# Fitting a nanobody to a mycobacterial ANTAR protein

How do you cover a greasy patch when it has charges all around it? That was the problem posed by this largely helical site on an ANTAR domain-containing protein from Mycobacteriaceae. Burying nonpolar surface is generally rewarding, but taking water away from a charged group has a price.

Here was the target: MTTPSRREDPSSRRMIDLATGMLMGLRGCSERDAFDDLVKAVHETGIGPAALATALVHLVGGERDGVPHQTEAALVWGHLLPARVASAAVAE

And here was the starting nanobody: QLQLVESGGGLVQAGGSMRLSCAASGSVTDDDPGWHRQAPGKQRELVAAILDGRTNYDDSVKGRFTISRDNTKNTVYLQMNSLKVEDTAVYYCARLVRGGGSKLYWGQGTQVTVSS

This is the structural model for those sequences.
Amino acid sequence: MTTPSRREDPSSRRMIDLATGMLMGLRGCSERDAFDDLVKAVHETGIGPAALATALVHLVGGERDGVPHQTEAALVWGHLLPARVASAAVAE
Amino acid sequence: QLQLVESGGGLVQAGGSMRLSCAASGSVTDDDPGWHRQAPGKQRELVAAILDGRTNYDDSVKGRFTISRDNTKNTVYLQMNSLKVEDTAVYYCARLVRGGGSKLYWGQGTQVTVSS
Repeated sequence: MTTPSRREDPSSRRMIDLATGMLMGLRGCSERDAFDDLVKAVHETGIGPAALATALVHLVGGERDGVPHQTEAALVWGHLLPARVASAAVAE
Repeated sequence: QLQLVESGGGLVQAGGSMRLSCAASGSVTDDDPGWHRQAPGKQRELVAAILDGRTNYDDSVKGRFTISRDNTKNTVYLQMNSLKVEDTAVYYCARLVRGGGSKLYWGQGTQVTVSS
């Protein structure tokens, strides 16, 4: 088995980048501030960055019920969502 | 089971420098490390982290603190320069080990005291 099992998965990087971009829009902040927000959430929840980013992306998109960690993402970022998107997320 | 041991803390005068180390007792090749601190009477706050190869820092420490790692020693570092009295806190190493059931491991903490 290769020693670095944590190779950069293109889909993981894409999800982290998408989540960062979404946080920029939701918070009206810089890319750096948005990335810091994601890092803080990862450390506070203990959920991996790709998984938490994916949950946020789906939460914002209002799609795909049953996505892992959707509740945790909603607890962290639900207060930032527009009423349209927030209504879909809370419907859980 | 992963155990984290912080070292390098202590007393230092304002303007001084200090390096914290966080050694892991197990083999860790896939994690996102971070340093947190908790000052008396305050909530624990993230100070620095490496996530997906990118470093990030709290605004209060930018330009003064540097997080780094040495995978051959399974150790994460926090280099702290131009220390201020407000940097006084217990510093905790955290390492998020990745996987489907990612797990966050914490060290026991090391005291850093900056005197004027």

All the structures and binding outcomes here were computed rather than measured. Numbering runs sequentially along each chain, not by an antibody convention. Each candidate put mutations into the working design, meaning the best nanobody so far.

## 1. D52N/S102G

The modeled complex suggested that D52N/S102G loosened binding. In CDR2, the nanobody's D52 had only grazed target R13 and I16, while S102 in CDR3 had brushed target G46 and G48. The candidate could not be placed reliably, and such light contacts did not explain the loss.

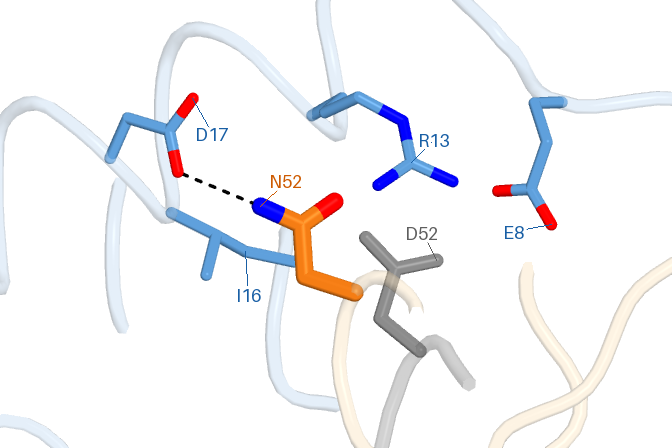
D52N near target R13, I16 and D17, with the old side chain gray, the new one orange and target residues blue. The close-ups each come from a single predicted structure, whose polar contacts are dashed; a bond that most other predictions lack is treated as absent in the text.

## 2. L51F/S102A

Following L51F/S102A, the predicted complex was far less stable. L51, in CDR2, had nestled against target F35, V39, V42 and P49. Perhaps a rigid ring fitted that patch poorly, but the new geometry was uncertain and two residues had changed.

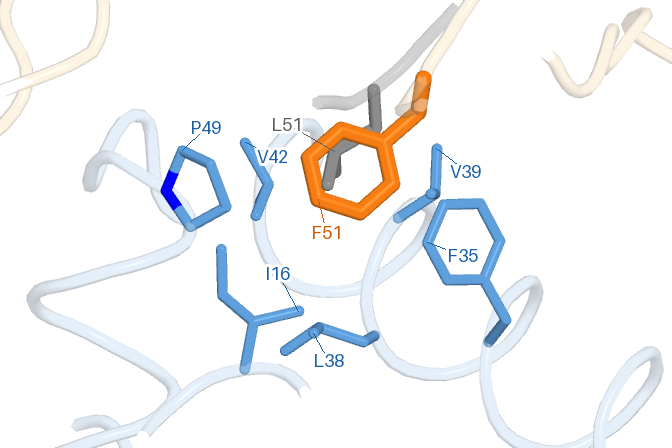
L51F among target F35, V39, V42 and P49.

## 3. R54K

The model suggested that R54K left affinity far lower. This CDR2 arginine had formed a salt bridge with target E31 and lain against F35. Lysine kept the charge yet gave no dependable pose, so arginine's reach or its flat guanidinium group probably mattered.

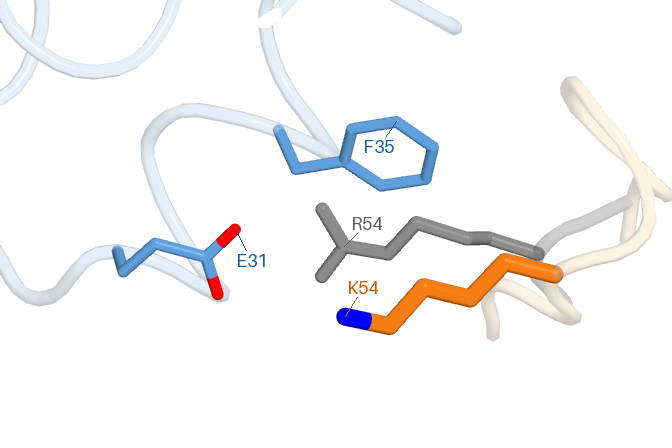
R54K laid onto the earlier pose, beside target E31 and F35.

## 4. R54I

R54I loosened binding in the modeled complex. Isoleucine offered nonpolar surface but could not pair with target E31, and no clear binding mode emerged. The contacts did not tell us why it cost less than lysine.

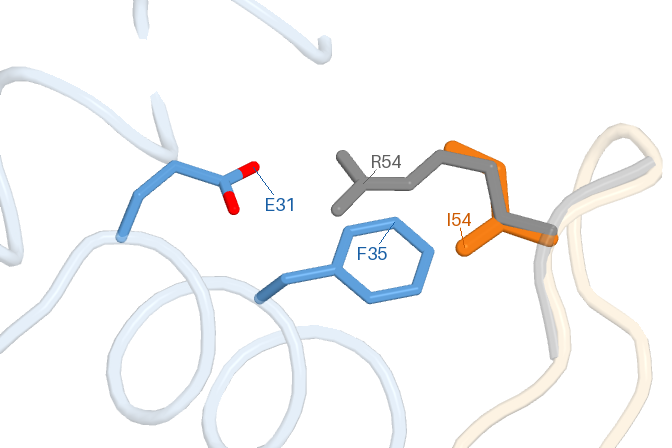
R54I superimposed on the earlier pose, with target E31 and F35.

## 5. N56I/S102T

After N56I/S102T, the computed complex was much less stable. N56, in CDR2, had hydrogen-bonded to target D36 and touched V39. Isoleucine's side chain cannot make that bond, although with the pose unresolved and CDR3 also changed, the cause stayed open.

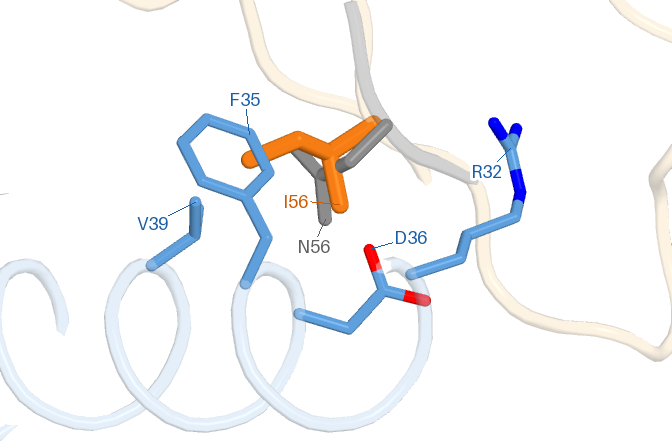
N56I laid onto the earlier pose, near target D36 and V39.

## 6. L51S/N56V

L51S/N56V left predicted affinity lower than before. A small polar group replaced the leucine on the target's greasy patch, and valine removed the hydrogen-bonding partner of target D36. Either might have explained why this candidate found no settled position.

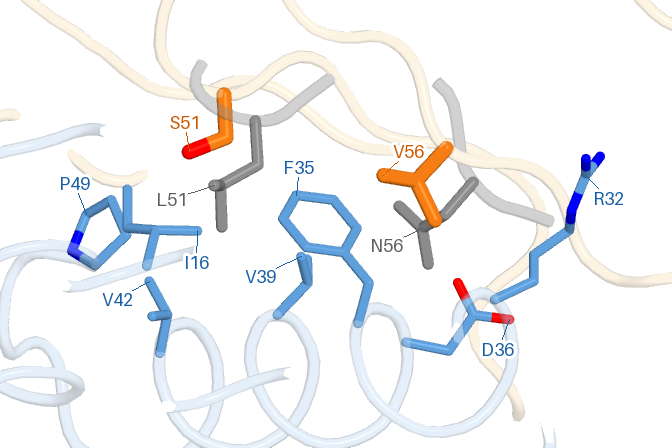
L51S/N56V with target F35, D36, V39, V42 and P49.

## 7. R54Y

Modeling suggested that R54Y weakened binding. In principle, a tyrosine could lie against target F35, but it could not replace the salt bridge to E31, and no trustworthy pose supported such stacking.

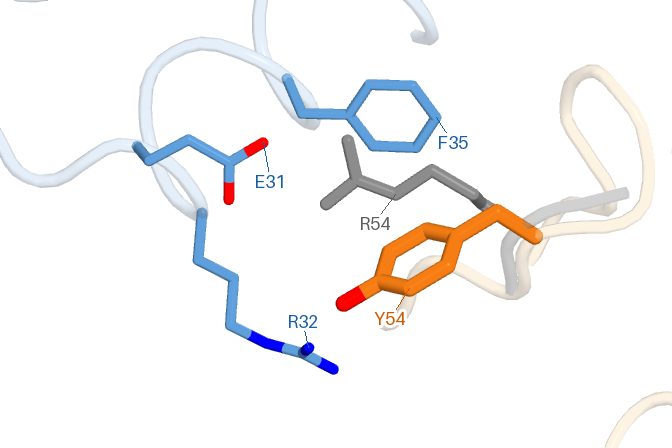
R54Y overlaid on the earlier pose, beside target E31, R32 and F35.

## 8. R54Y/V97Q

Following R54Y/V97Q, the predicted complex was less stable. V97, in CDR3, had made no lasting target contact, and glutamine there did not make up for the missing arginine. The placement was again doubtful, and the starting nanobody remained the working design.

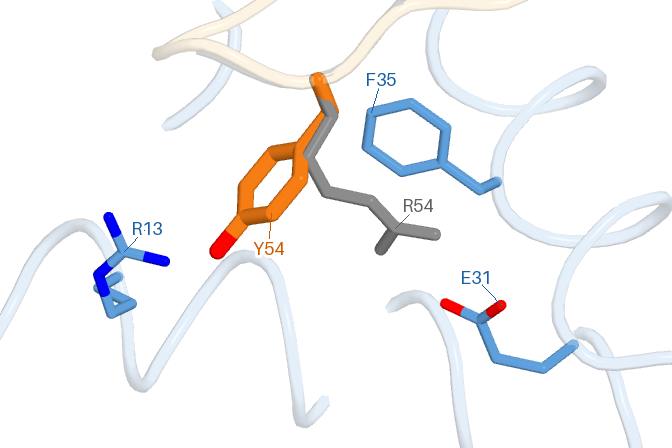
R54Y laid onto the earlier pose, near target R13, E31 and F35.

## 9. L96I/K103S

The model suggested that L96I/K103S, both in CDR3, left affinity higher. I96 kept leucine's contacts with target V42 and G46 and added H43. S103 just reached target G46, whereas lysine had held no steady contact.

Elsewhere, the nanobody's D32 met target P49, and its S102 hydrogen-bonded to the backbone of target G48. In exchange, D30 lost its salt bridge to target R6, and L51 left target V42. The loop may have seated better, though neither mutation could claim that alone. This became the working design.

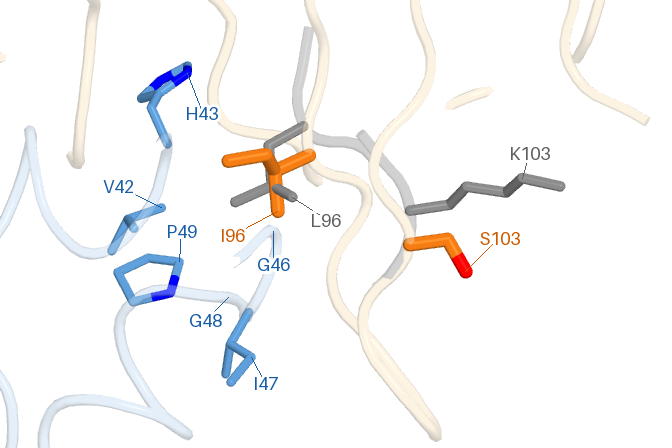
L96I/K103S beside target V42, H43, G46 and G48.

## 10. L51I/S103K

L51I/S103K greatly loosened modeled binding. L51 had been resting on target F35, V39 and P49, and now the nanobody had no convincing orientation. Branching nearer the backbone may have spoiled that fit, but restoring lysine at 103 could also have hurt.

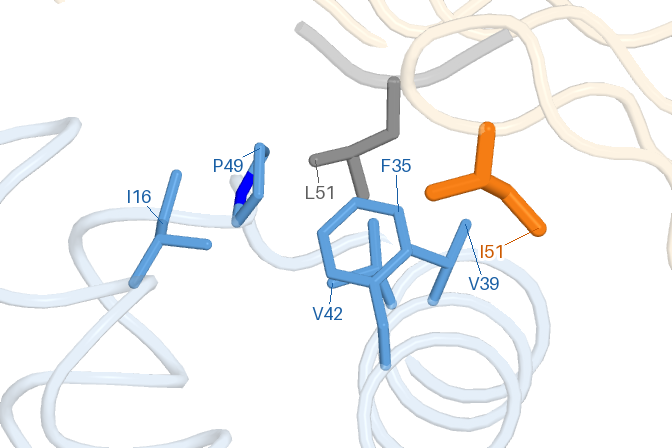
L51I among target F35, V39 and P49.

## 11. A94L/I96N

With A94L/I96N, the computed complex was far less stable. A94, at the base of CDR3, had skimmed target H43, while I96 had covered target V42, H43 and G46. Crowding from leucine and an amide on nonpolar surface were both plausible costs, with no reliable structure to separate them.

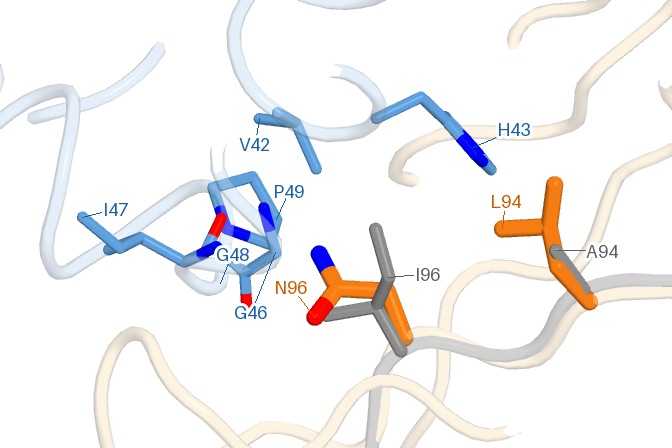
A94L/I96N laid onto the earlier pose, with target V42, H43 and G46.

## 12. R54I/N56D

R54I/N56D left predicted affinity much lower. Consider the charges: CDR2 lost its positive partner for target E31 and gained an acid where it had faced target D36. Repulsion was a reasonable guess, though the arrangement was uncertain.

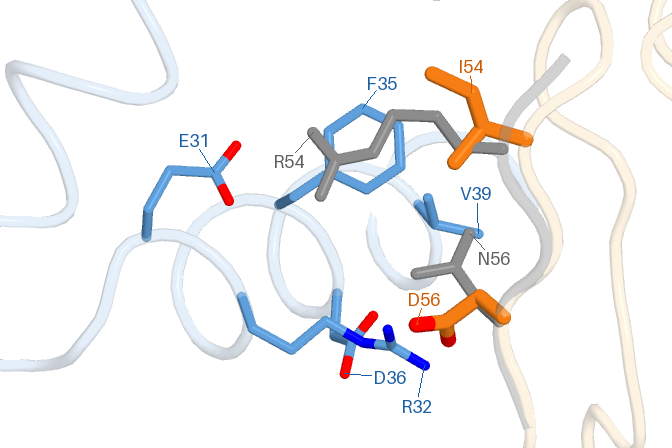
R54I/N56D superimposed on the earlier pose, near target E31, F35 and D36.

## 13. P33L/R54H

The modeled complex suggested that P33L/R54H sharply weakened binding. Histidine, shorter and mostly neutral, was an unlikely substitute in the bridge to target E31. P33 had only brushed target H43, but losing proline might have reshaped CDR1. The model could not position this candidate with confidence.

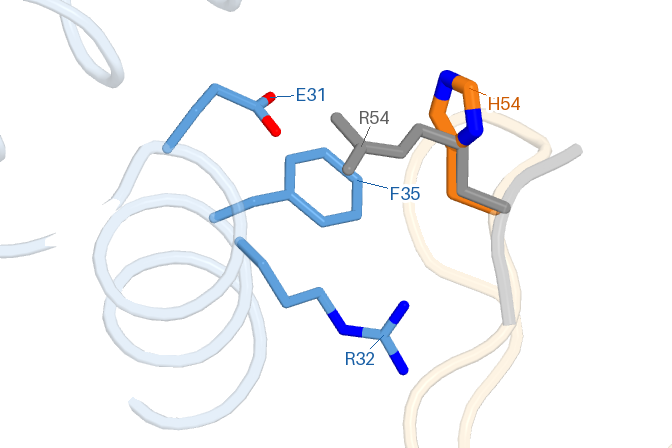
R54H overlaid on the earlier pose, beside target E31, R32 and F35.

## 14. R98E

Following R98E, the predicted complex was more stable. This CDR3 arginine had simply leaned on target P49. Glutamate kept that contact, added target G48, accepted a hydrogen bond from the backbone of A50 and formed a salt bridge with R6. The nanobody's D32 and D52 also paired with target R6.

Why might an acid suit this spot? Target P49 and A50 lay at the start of a helix, where free backbone NH groups tend to welcome a carboxylate. R98E was carried forward.

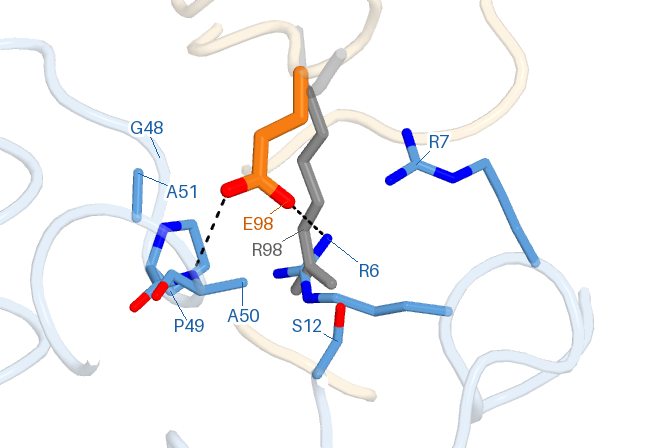
R98E with target R6, G48, P49 and A50.

## 15. D32N/N56Y

The model suggested that D32N/N56Y raised affinity. Y56 gave up the hydrogen bond to target D36 but spread across D36, V39 and K40, and the nanobody's L51 regained target V42. In CDR1, N32 stayed against target P49.

Notice the cost: nanobody positions 32, 52 and 98 all lost their bridges to target R6, and D52 sat near the like-charged target D17. Broader packing may have outweighed this, although neither mutation was tested alone. Both joined the working design.

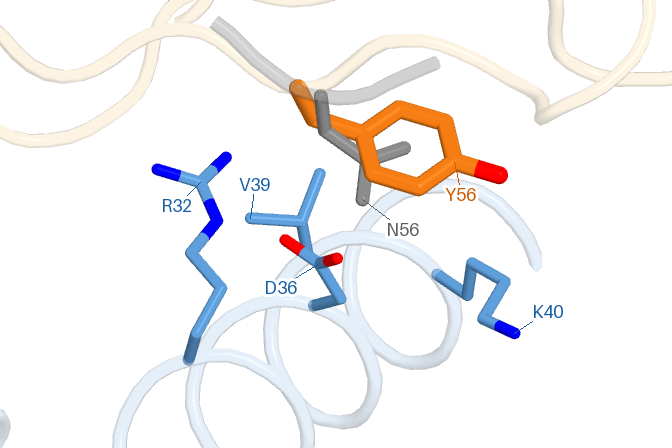
N56Y beside target D36, V39 and K40.

## 16. E98V

E98V greatly loosened binding in the model. In the working design, E98 had hydrogen-bonded to the backbone of target A50 and A51. Valine made no persistent contact, the nanobody shifted, and its T55 lost a backbone hydrogen bond to target R32. Since the bridge to target R6 had already gone, glutamate's value probably lay in capping the helix.

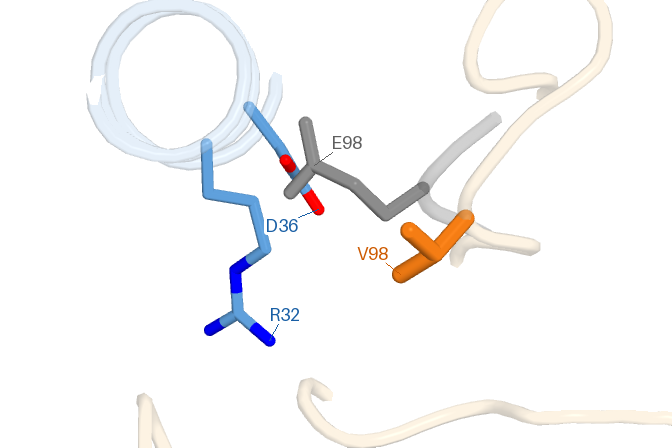
E98V, with the old binder laid onto the new pose and target R32 and D36 drawn.

## 17. L51F/I96L

After L51F/I96L, the computed complex was far less stable. F51 stayed on the greasy patch, trading target I16 for L38. L96 kept target G46 but lost V42 and H43, though the nanobody's L104 picked up the latter. E98 also let go of target A50. The ring, the reversion or both may have unseated CDR3.

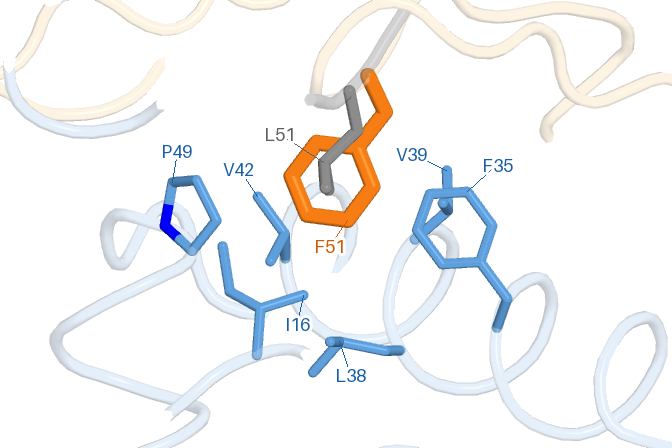
L51F among target I16, F35, L38, V39 and V42.

## 18. R54Y/E98R

R54Y/E98R left predicted affinity far lower. It removed both the salt bridge to target E31 and the carboxylate that had held the backbone of target A50 and A51. No credible pose remained, and the earlier single mutations suggested that both changes hurt.

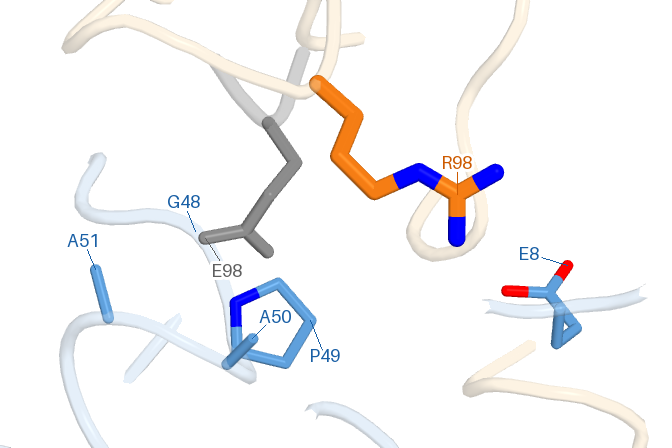
E98R laid onto the earlier pose, near target G48, A50 and A51.

## What this target asked of a binder

The best design was candidate 15, carrying D32N/N56Y/L96I/R98E/K103S. It had a confidently modeled interface and was predicted to bind far better than the start.

Its sequence was: QLQLVESGGGLVQAGGSMRLSCAASGSVTDDNPGWHRQAPGKQRELVAAILDGRTYYDDSVKGRFTISRDNTKNTVYLQMNSLKVEDTAVYYCARIVEGGGSSLYWGQGTQVTVSS

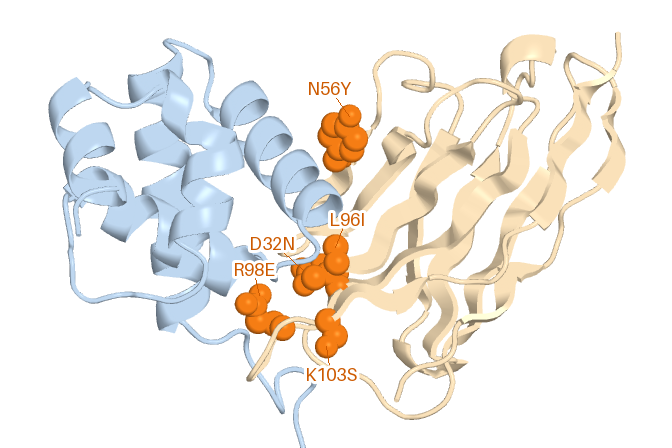
The final complex, with the target pale blue, the binder pale orange and side chains that differ from the start as orange spheres.

So what did the predictions favor? At the center, they favored nonpolar side chains of a particular shape: L51 on the patch around target F35 and V39, and I96 against target V42 and H43. Y56 lay along the same helix, though all three positions were only ever changed alongside another. Framework H36, never varied, hydrogen-bonded to target H43, and S102 held the backbone of target G48.

The cleanest evidence came from the edges, where the predictions favored arginine at nanobody position 54, reaching target E31 and F35, and glutamate at 98, meeting the backbone of target A50 and A51. Salt bridges to target R6 appeared dispensable. The changes to avoid, on these predictions, were reshaping L51, putting polar groups into the greasy center, removing the carboxylate at 98, and replacing R54, even with lysine.